The target was a T9SS type A sorting domain-containing protein from the Bacteroidota/Chlorobiota group.

Target sequence: MTACDSQQQQDEFVSSASDTPSGFVRTDSNGAIVDDDKDDWRIAPIYGGKVRLDPPYPNPATVDFVTIPVTILEFNSIQGGLSLRARDASGNLRTLDDILDSSDPGAYIFRFSPALLARTGLIRLFIFDRLGELVSYGDLMVE

Starting minibinder sequence: SLERRLRALFKRLDRELLEFIEEMLREAKGFPFPRVRFRLLVEVIEIVLANPDATAEQLRRALKRVQRNARERVASFERERRERERRERGQ

Predicted complex (target, then binder):
Amino acid sequence: MTACDSQQQQDEFVSSASDTPSGFVRTDSNGAIVDDDKDDWRIAPIYGGKVRLDPPYPNPATVDFVTIPVTILEFNSIQGGLSLRARDASGNLRTLDDILDSSDPGAYIFRFSPALLARTGLIRLFIFDRLGELVSYGDLMVE
Amino acid sequence: SLERRLRALFKRLDRELLEFIEEMLREAKGFPFPRVRFRLLVEVIEIVLANPDATAEQLRRALKRVQRNARERVASFERERRERERRERGQ
């Protein structure tokens, strides 16, 4: 077996992010996982060991803010920040929240109102680095 | 094996940094939300393990961010609890 490099694994991860959403990690308002989905909110191969995410909560989301905890593990592993985005009805990516200073390890959060999504149902969210590289993706159920 | 690795890790740490970590964990024992406490512990361990070459000052700076975030989570959850209780009393 030819060893795949991290970029090949990354390309496959990016391709999978275009798949149709089929489930989500159900969480309560304190972030406890009620029903897991192993395919959601995984870290991209090129960021393995450098970033950890917890699933968004609450999920399903209603009217309160949704929180996505992000832990950055290594110094200088995410320079320039992270962006949480979702596609609007026209298919264009819209920014829901940014983490602008992420060069140090530590605990960070994304926090946004589900109202920004302007629709209900199962919606795929994406996290990108400053260079546009995909860091993670997963699904939010908006009710 | 995780316990053995953690003990080895802590033995390598600067004494002042170790005291800071112990104070963080002591404060966290007082948090009314066990999951915030557990998350803080995991974050401390992961950050120290991920940066074996970092100076004590670098690690202290990063861990202060962990501490601040944990405090903010507690404050946020306490505000939500108080608001829910106020609505239940008909305010």
């Amino acid at each position: 077996m030819t060893a795949c490099d991290s970029q090949q694994q990354q390309d496959e991860f990016v391709s999978s992010a275009s798949d149709t959403p089929s489930g989500f990690v159900r969480t309560d308002s304190n972030g406890a996982i009620v029903d897991d989905d192993k395919d959601d909110w995984r870290i991209a191969p090129i960021y393995g060991g450098k970033v950890r995410l917890d699933p968004p909560y609450p999920n399903p989301a209603t009217v309160d803010f949704v929180t996505i905890p992000v832990t950055i593990l290594e110094f200088n592993s995410i320079q320039g920040g992270l962006s949480l985005r979702a596609r609007d009805a026209s298919g264009n990516l819209r920014t829901l929240d940014d983490i602008l200073d992420s060069s140090d390890p530590g605990a960070y959060i994304f926090r946004f109102s589900p109202a920004l999504l302007a629709r209900t149902g199962l919606i795929r969210l994406f996290i990108f680095d400053r260079l546009g590289e995909l860091v993670s993706y997963g699904d939010l159920m908006v009710e | 094996s995780l316990e053995r690795r953690l003990r080895a890790l802590f033995k390598r740490l600067d004494r002042e940094l170790l005291e800071f970590i112990e104070e963080m964990l002591r404060e966290a024992k007082g948090f009314p939300f066990p999951r915030v406490r557990f998350r803080l512990l995991v974050e401390v361990i992961e950050i120290v393990l991920a940066n074996p070459d970092a100076t004590a000052e670098q690690l202290r700076r990063a861990l202060k961010r962990v501490q601040r975030n944990a405090r903010e989570r507690v404050a946020s959850f306490e505000r939500e609890r108080r608001e829910r209780e106020r609505r239940e009393r008909g305010q």

Nothing here was measured experimentally; all structures and binding effects are computational predictions.

## Design 1: N51→F

The replacement N51→F, in a binder loop, sharply decreased predicted affinity. The asparagine had hydrogen-bonded to the backbone of target L73 and F75 and rested against F75. With phenylalanine, the binder could not be placed reliably. The ring cannot make those hydrogen bonds, which probably mattered more than any aromatic packing it offered.

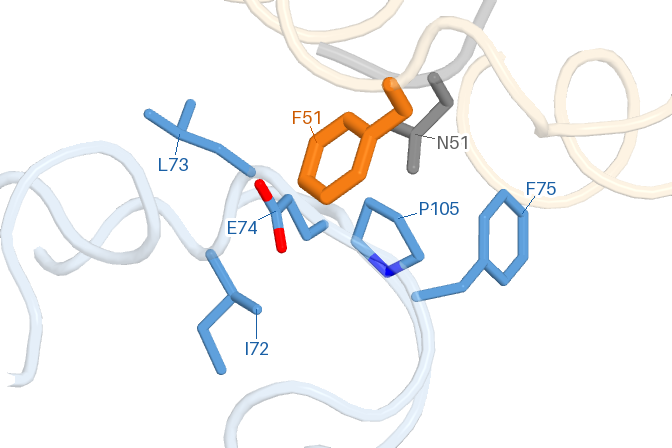
N51→F overlaid on the earlier pose, with the old side chain in gray, the new one in orange, and target residues, including L73 and F75, in blue. Only one of the repeated predictions is pictured each time, with dashes for its possible hydrogen bonds; only those that persist from model to model count as bonds in the text.

## Design 2: R65→A

Predicted binding was reduced by R65→A in binder helix 4. The arginine had lain across target G106 and Y108 and hydrogen-bonded to Y108. The alanine design had no dependable binding geometry, and a methyl group was presumably too short to cover this stretch of target strand.

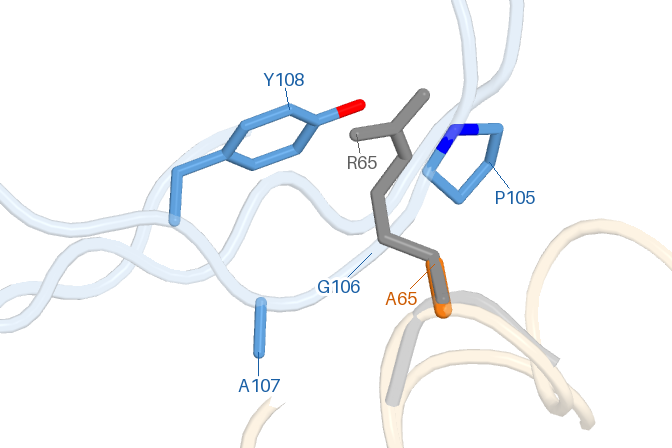
R65→A beside target P105, G106, A107 and Y108.

## Design 3: A54→D

In the binder loop, A54→D had a strongly negative predicted effect. The alanine had sat against target F75, and no convincing complex emerged with aspartate. Burying a carboxylate against an aromatic ring costs hydration without supplying a countercharge, a plausible reason for the loss.

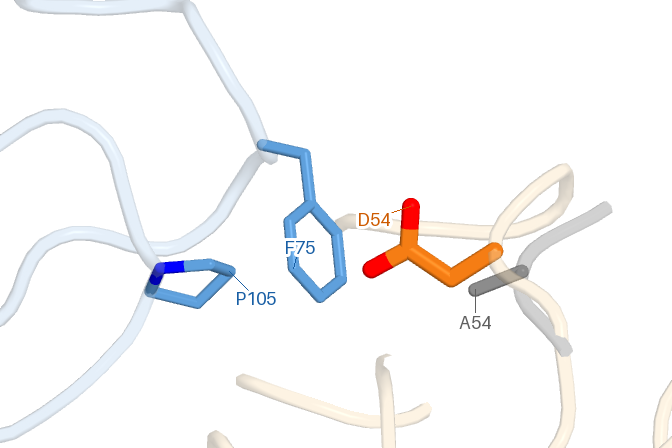
A54→D superimposed on the earlier pose, with target F75 and P105.

## Design 4: N51→L

N51→L, again in the binder loop, was predicted to destabilize the complex greatly. Leucine is close to asparagine in size but lacks the amide that had bonded to the backbone of target L73 and F75, and the binder's placement became uncertain. Taken with the phenylalanine result, this pointed to lost hydrogen bonding more than to bulk.

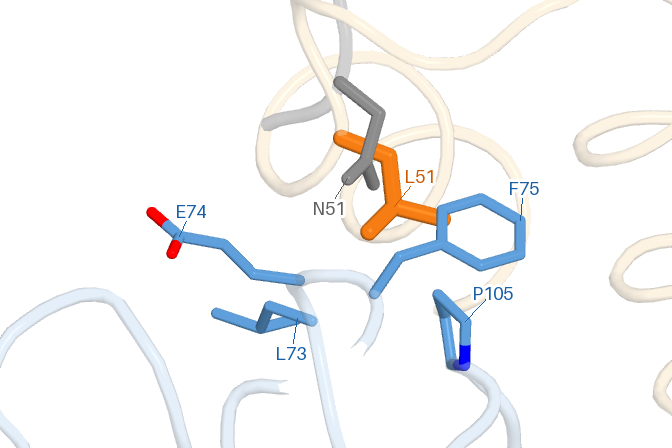
N51→L laid over the earlier pose, near target L73, E74 and F75.

## Design 5: E43→I and Q58→V

Pairing E43→I in binder helix 3 with Q58→V in helix 4 greatly reduced predicted binding. E43 had only grazed target R52, T71 and A107, whereas Q58 had packed against target F75. No reliable arrangement was found for the pair. The shorter valine may have fallen short of F75, but neither replacement was tested alone.

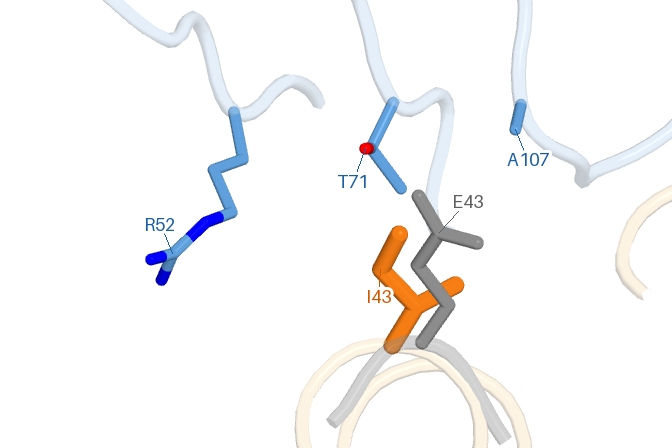
E43→I with target R52, T71 and A107.

## Design 6: R65→F and F77→S

Predicted affinity decreased when R65→F and F77→S were combined in binder helix 4. R65 had contacted target G106 and Y108, and F77 had leaned on target N30 and Y57. The new complex was too uncertain to read. Serine probably gave up the packing of the F77 ring, although the phenylalanine at position 65 could also have contributed.

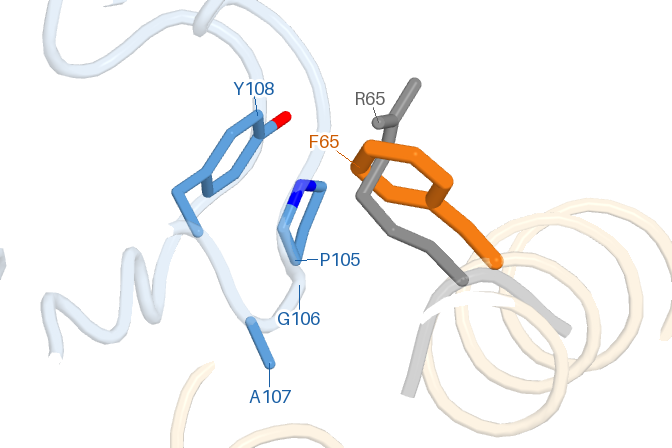
R65→F next to target residues P105 through Y108.

## Design 7: R65→L

With R65→L in binder helix 4, predicted binding was essentially unchanged, and the starting design remained the running best. Leucine kept the contact with target G106 but lost both the packing and the hydrogen bond to Y108. Since alanine had done worse, the useful feature here seemed to be enough aliphatic length to cover the glycine, whose lack of a side chain leaves its backbone accessible.

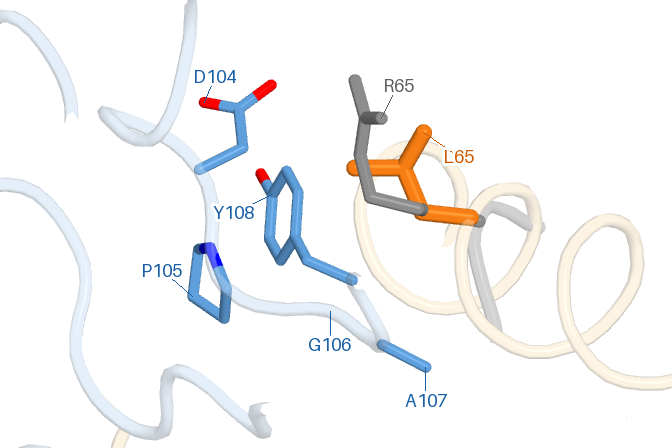
R65→L and the target segment from D104 to Y108.

## Design 8: F77→L

The predicted effect of F77→L in binder helix 4 was negative. Phenylalanine had packed against target N30 and Y57, while leucine merely brushed S29. Hydrophobic character alone appeared insufficient, and the reach and flat face of the ring probably suited this patch better.

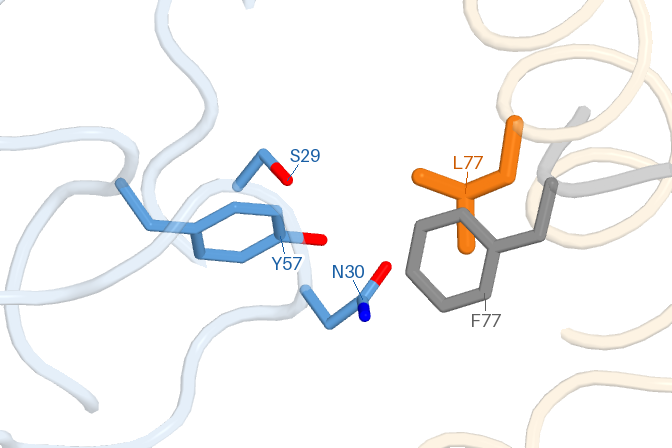
F77→L among target S29, N30 and Y57.

## Design 9: R37→Q

R37→Q in binder helix 3 left predicted affinity about the same and was not kept. Neither side chain made a lasting contact with the target, consistent with a position where the positive charge contributed little to binding.

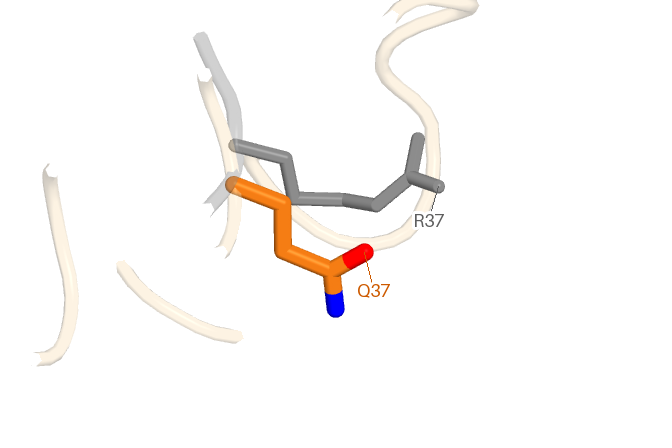
R37→Q, with no target residue near enough to be drawn.

## Design 10: N69→V

Predicted affinity increased with N69→V in binder helix 4, and this design became the running best. Both residues packed against target A107, but valine offered a nonpolar partner for its methyl group. Binder R73 also gained a hydrogen bond to target Y57. The benefit may have come from the hydrophobic match, a subtle reseating of the helix, or both.

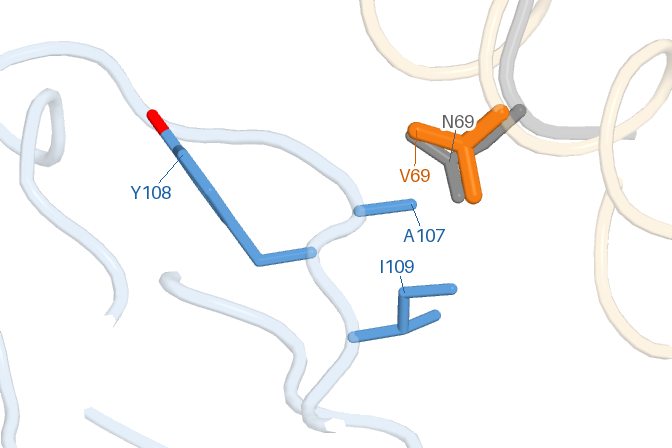
N69→V facing target A107, Y108 and I109.

## Design 11: L59→A and V66→A

Made on the V69 design, L59→A and V66→A in binder helix 4 were predicted to destabilize the complex severely. L59 had made only glancing contact with target F75, while V66 had covered target G106. The double alanine design could not be positioned with confidence. It may have left a gap at the interface or loosened the binder's own fold, and the two replacements could not be judged separately.

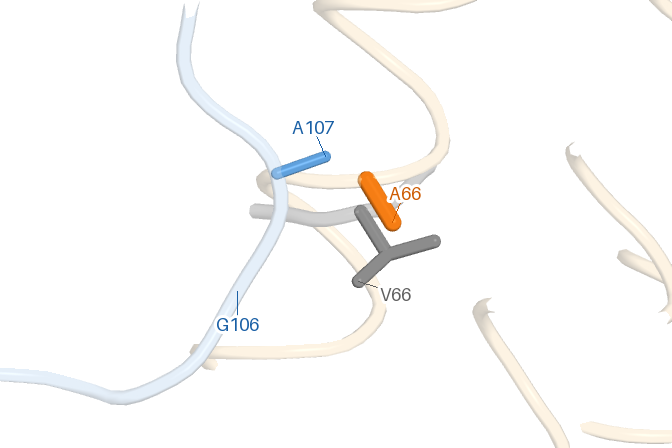
V66→A near target G106 and A107.

## Design 12: R35→Y and V66→Y

R35→Y in binder helix 3 and V66→Y in helix 4 together caused a large decrease in predicted affinity. In the running best, R35 had skimmed target N30, G31 and A32, and V66 had sat against target G106. No trustworthy complex was obtained. Tyrosine may have been too large for the space over G106, though an effect from position 35 could not be excluded.

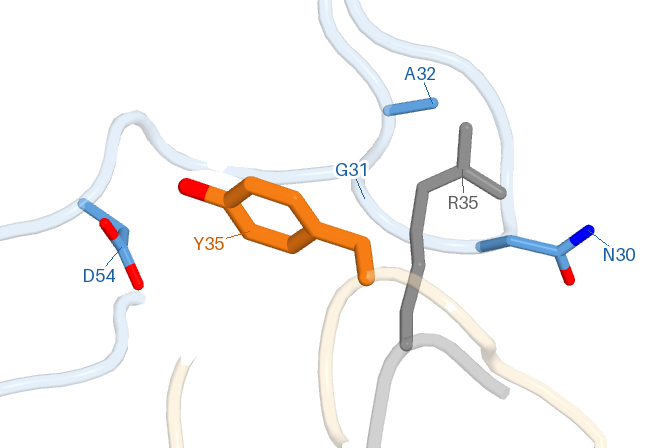
R35→Y alongside target N30, G31, A32 and D54.

## Design 13: E43→A and S76→E

Predicted binding was improved by E43→A in binder helix 3 together with S76→E in helix 4, and both were carried forward with V69. In the V69 design, E43 had packed against and hydrogen-bonded to target T71; alanine only lightly touched T71 and R52. S76 had lacked a steady partner, whereas glutamate formed a salt bridge with target R111. The new charge pair plausibly outweighed the lost hydrogen bond, but the individual contributions were not isolated.

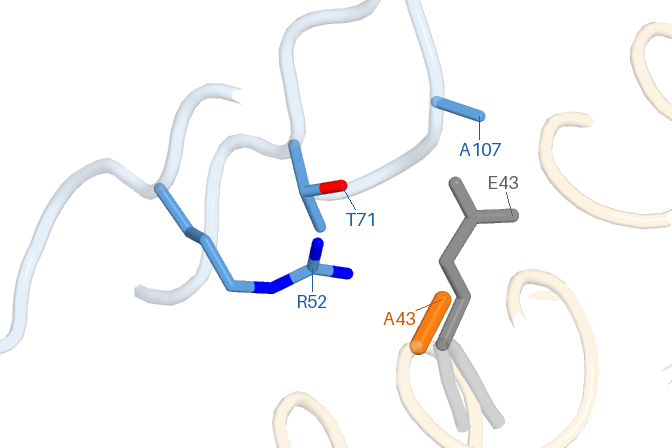
E43→A opposite target R52, T71 and A107.

## Design 14: I47→L and A50→N

For I47→L with A50→N, both in binder helix 3, the predicted effect was strongly negative. I47 had rested on target P105 and A50 on target L73, and the altered binder had no well-defined placement. These nonpolar contacts may depend on close shape matching, which either leucine's different branching or the larger, polar asparagine could have disturbed.

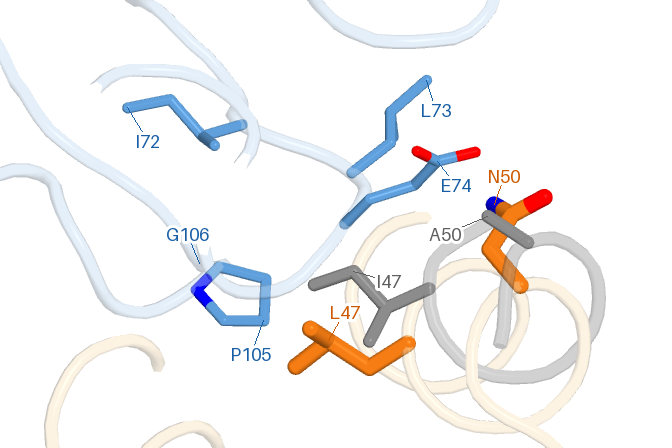
I47→L and A50→N with target residues including L73 and P105.

## Design 15: R39→S

R39→S in binder helix 3 was predicted to stabilize the complex and joined the running best. Arginine had hydrogen-bonded to the backbone of target G31 and made packing and salt-bridge contacts with target D54, but it also lay close to the positive charge of target R52. Serine made only faint contact with R52 and D54. Relief of the repulsion may have been worth more than the interactions given up.

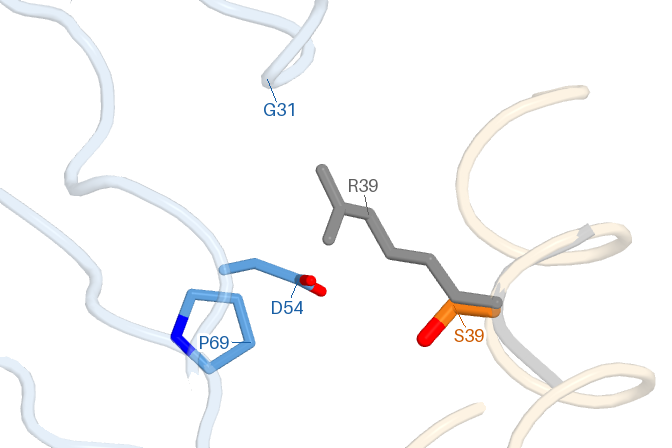
R39→S with target G31, D54 and P69.

## Design 16: R35→I and R60→E

Combining R35→I in binder helix 3 with R60→E in helix 4 increased predicted affinity, and both were retained. Where arginine had only brushed target N30, G31 and A32, isoleucine settled against G31, suggesting that a compact nonpolar group suited this loop. Position 60 had no persistent target contact before or after. Its share, if any, was not explained by contacts, so isoleucine could not take sole credit.

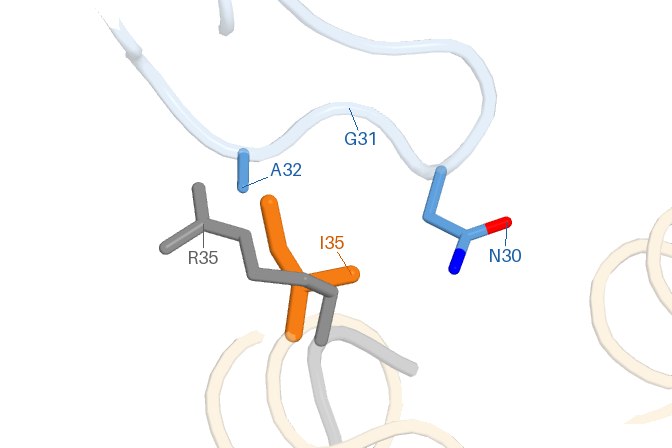
R35→I by target loop residues N30, G31 and A32.

## What the predictions favored

Design 16 was the overall best, carrying R35→I, R39→S, E43→A, R60→E, N69→V and S76→E. Its predicted binding was greatly improved over the start, and its interface was modelled with confidence.

Final sequence: SLERRLRALFKRLDRELLEFIEEMLREAKGFPFPIVRFSLLVAVIEIVLANPDATAEQLERALKRVQRVARERVAEFERERRERERRERGQ

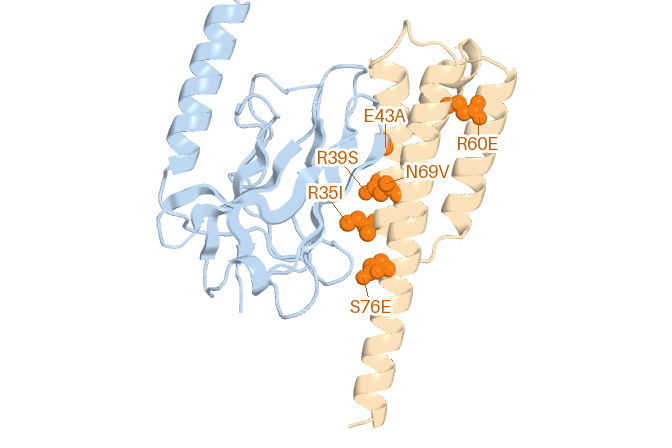
The whole final complex, with the target in pale blue, the binder in pale orange, and side chains that differ from the start as orange spheres.

Around target L73 and F75, the predictions favored an amide at binder position 51 to bond with the backbone and a small nonpolar residue at 54. Binder I47, A50, Q58 and V66 packed against target P105, L73, F75 and G106, respectively, and seemed worth preserving, although each was replaced only as part of a pair. Salt bridges from binder E46 to target R52 and from binder R61 to target D104 were present at both start and finish but went untested.

Further along binder helix 4, the favored choices were arginine or leucine at 65 over target G106, valine at 69 against target A107 and I109, and an aromatic ring at 77 against target N30 and Y57. Binder R73 added a hydrogen bond to Y57. In helix 3, small, neutral serine was preferred to arginine at 39, near target R52. Paired replacements also supported binder I35 against target G31 and binder E76 opposite target R111.

The predictions argued against hydrophobic residues at binder position 51, aspartate at 54, alanine at 65 and loss of the ring at 77. Less certainly, they also disfavored shrinking or greatly enlarging the valine at 66.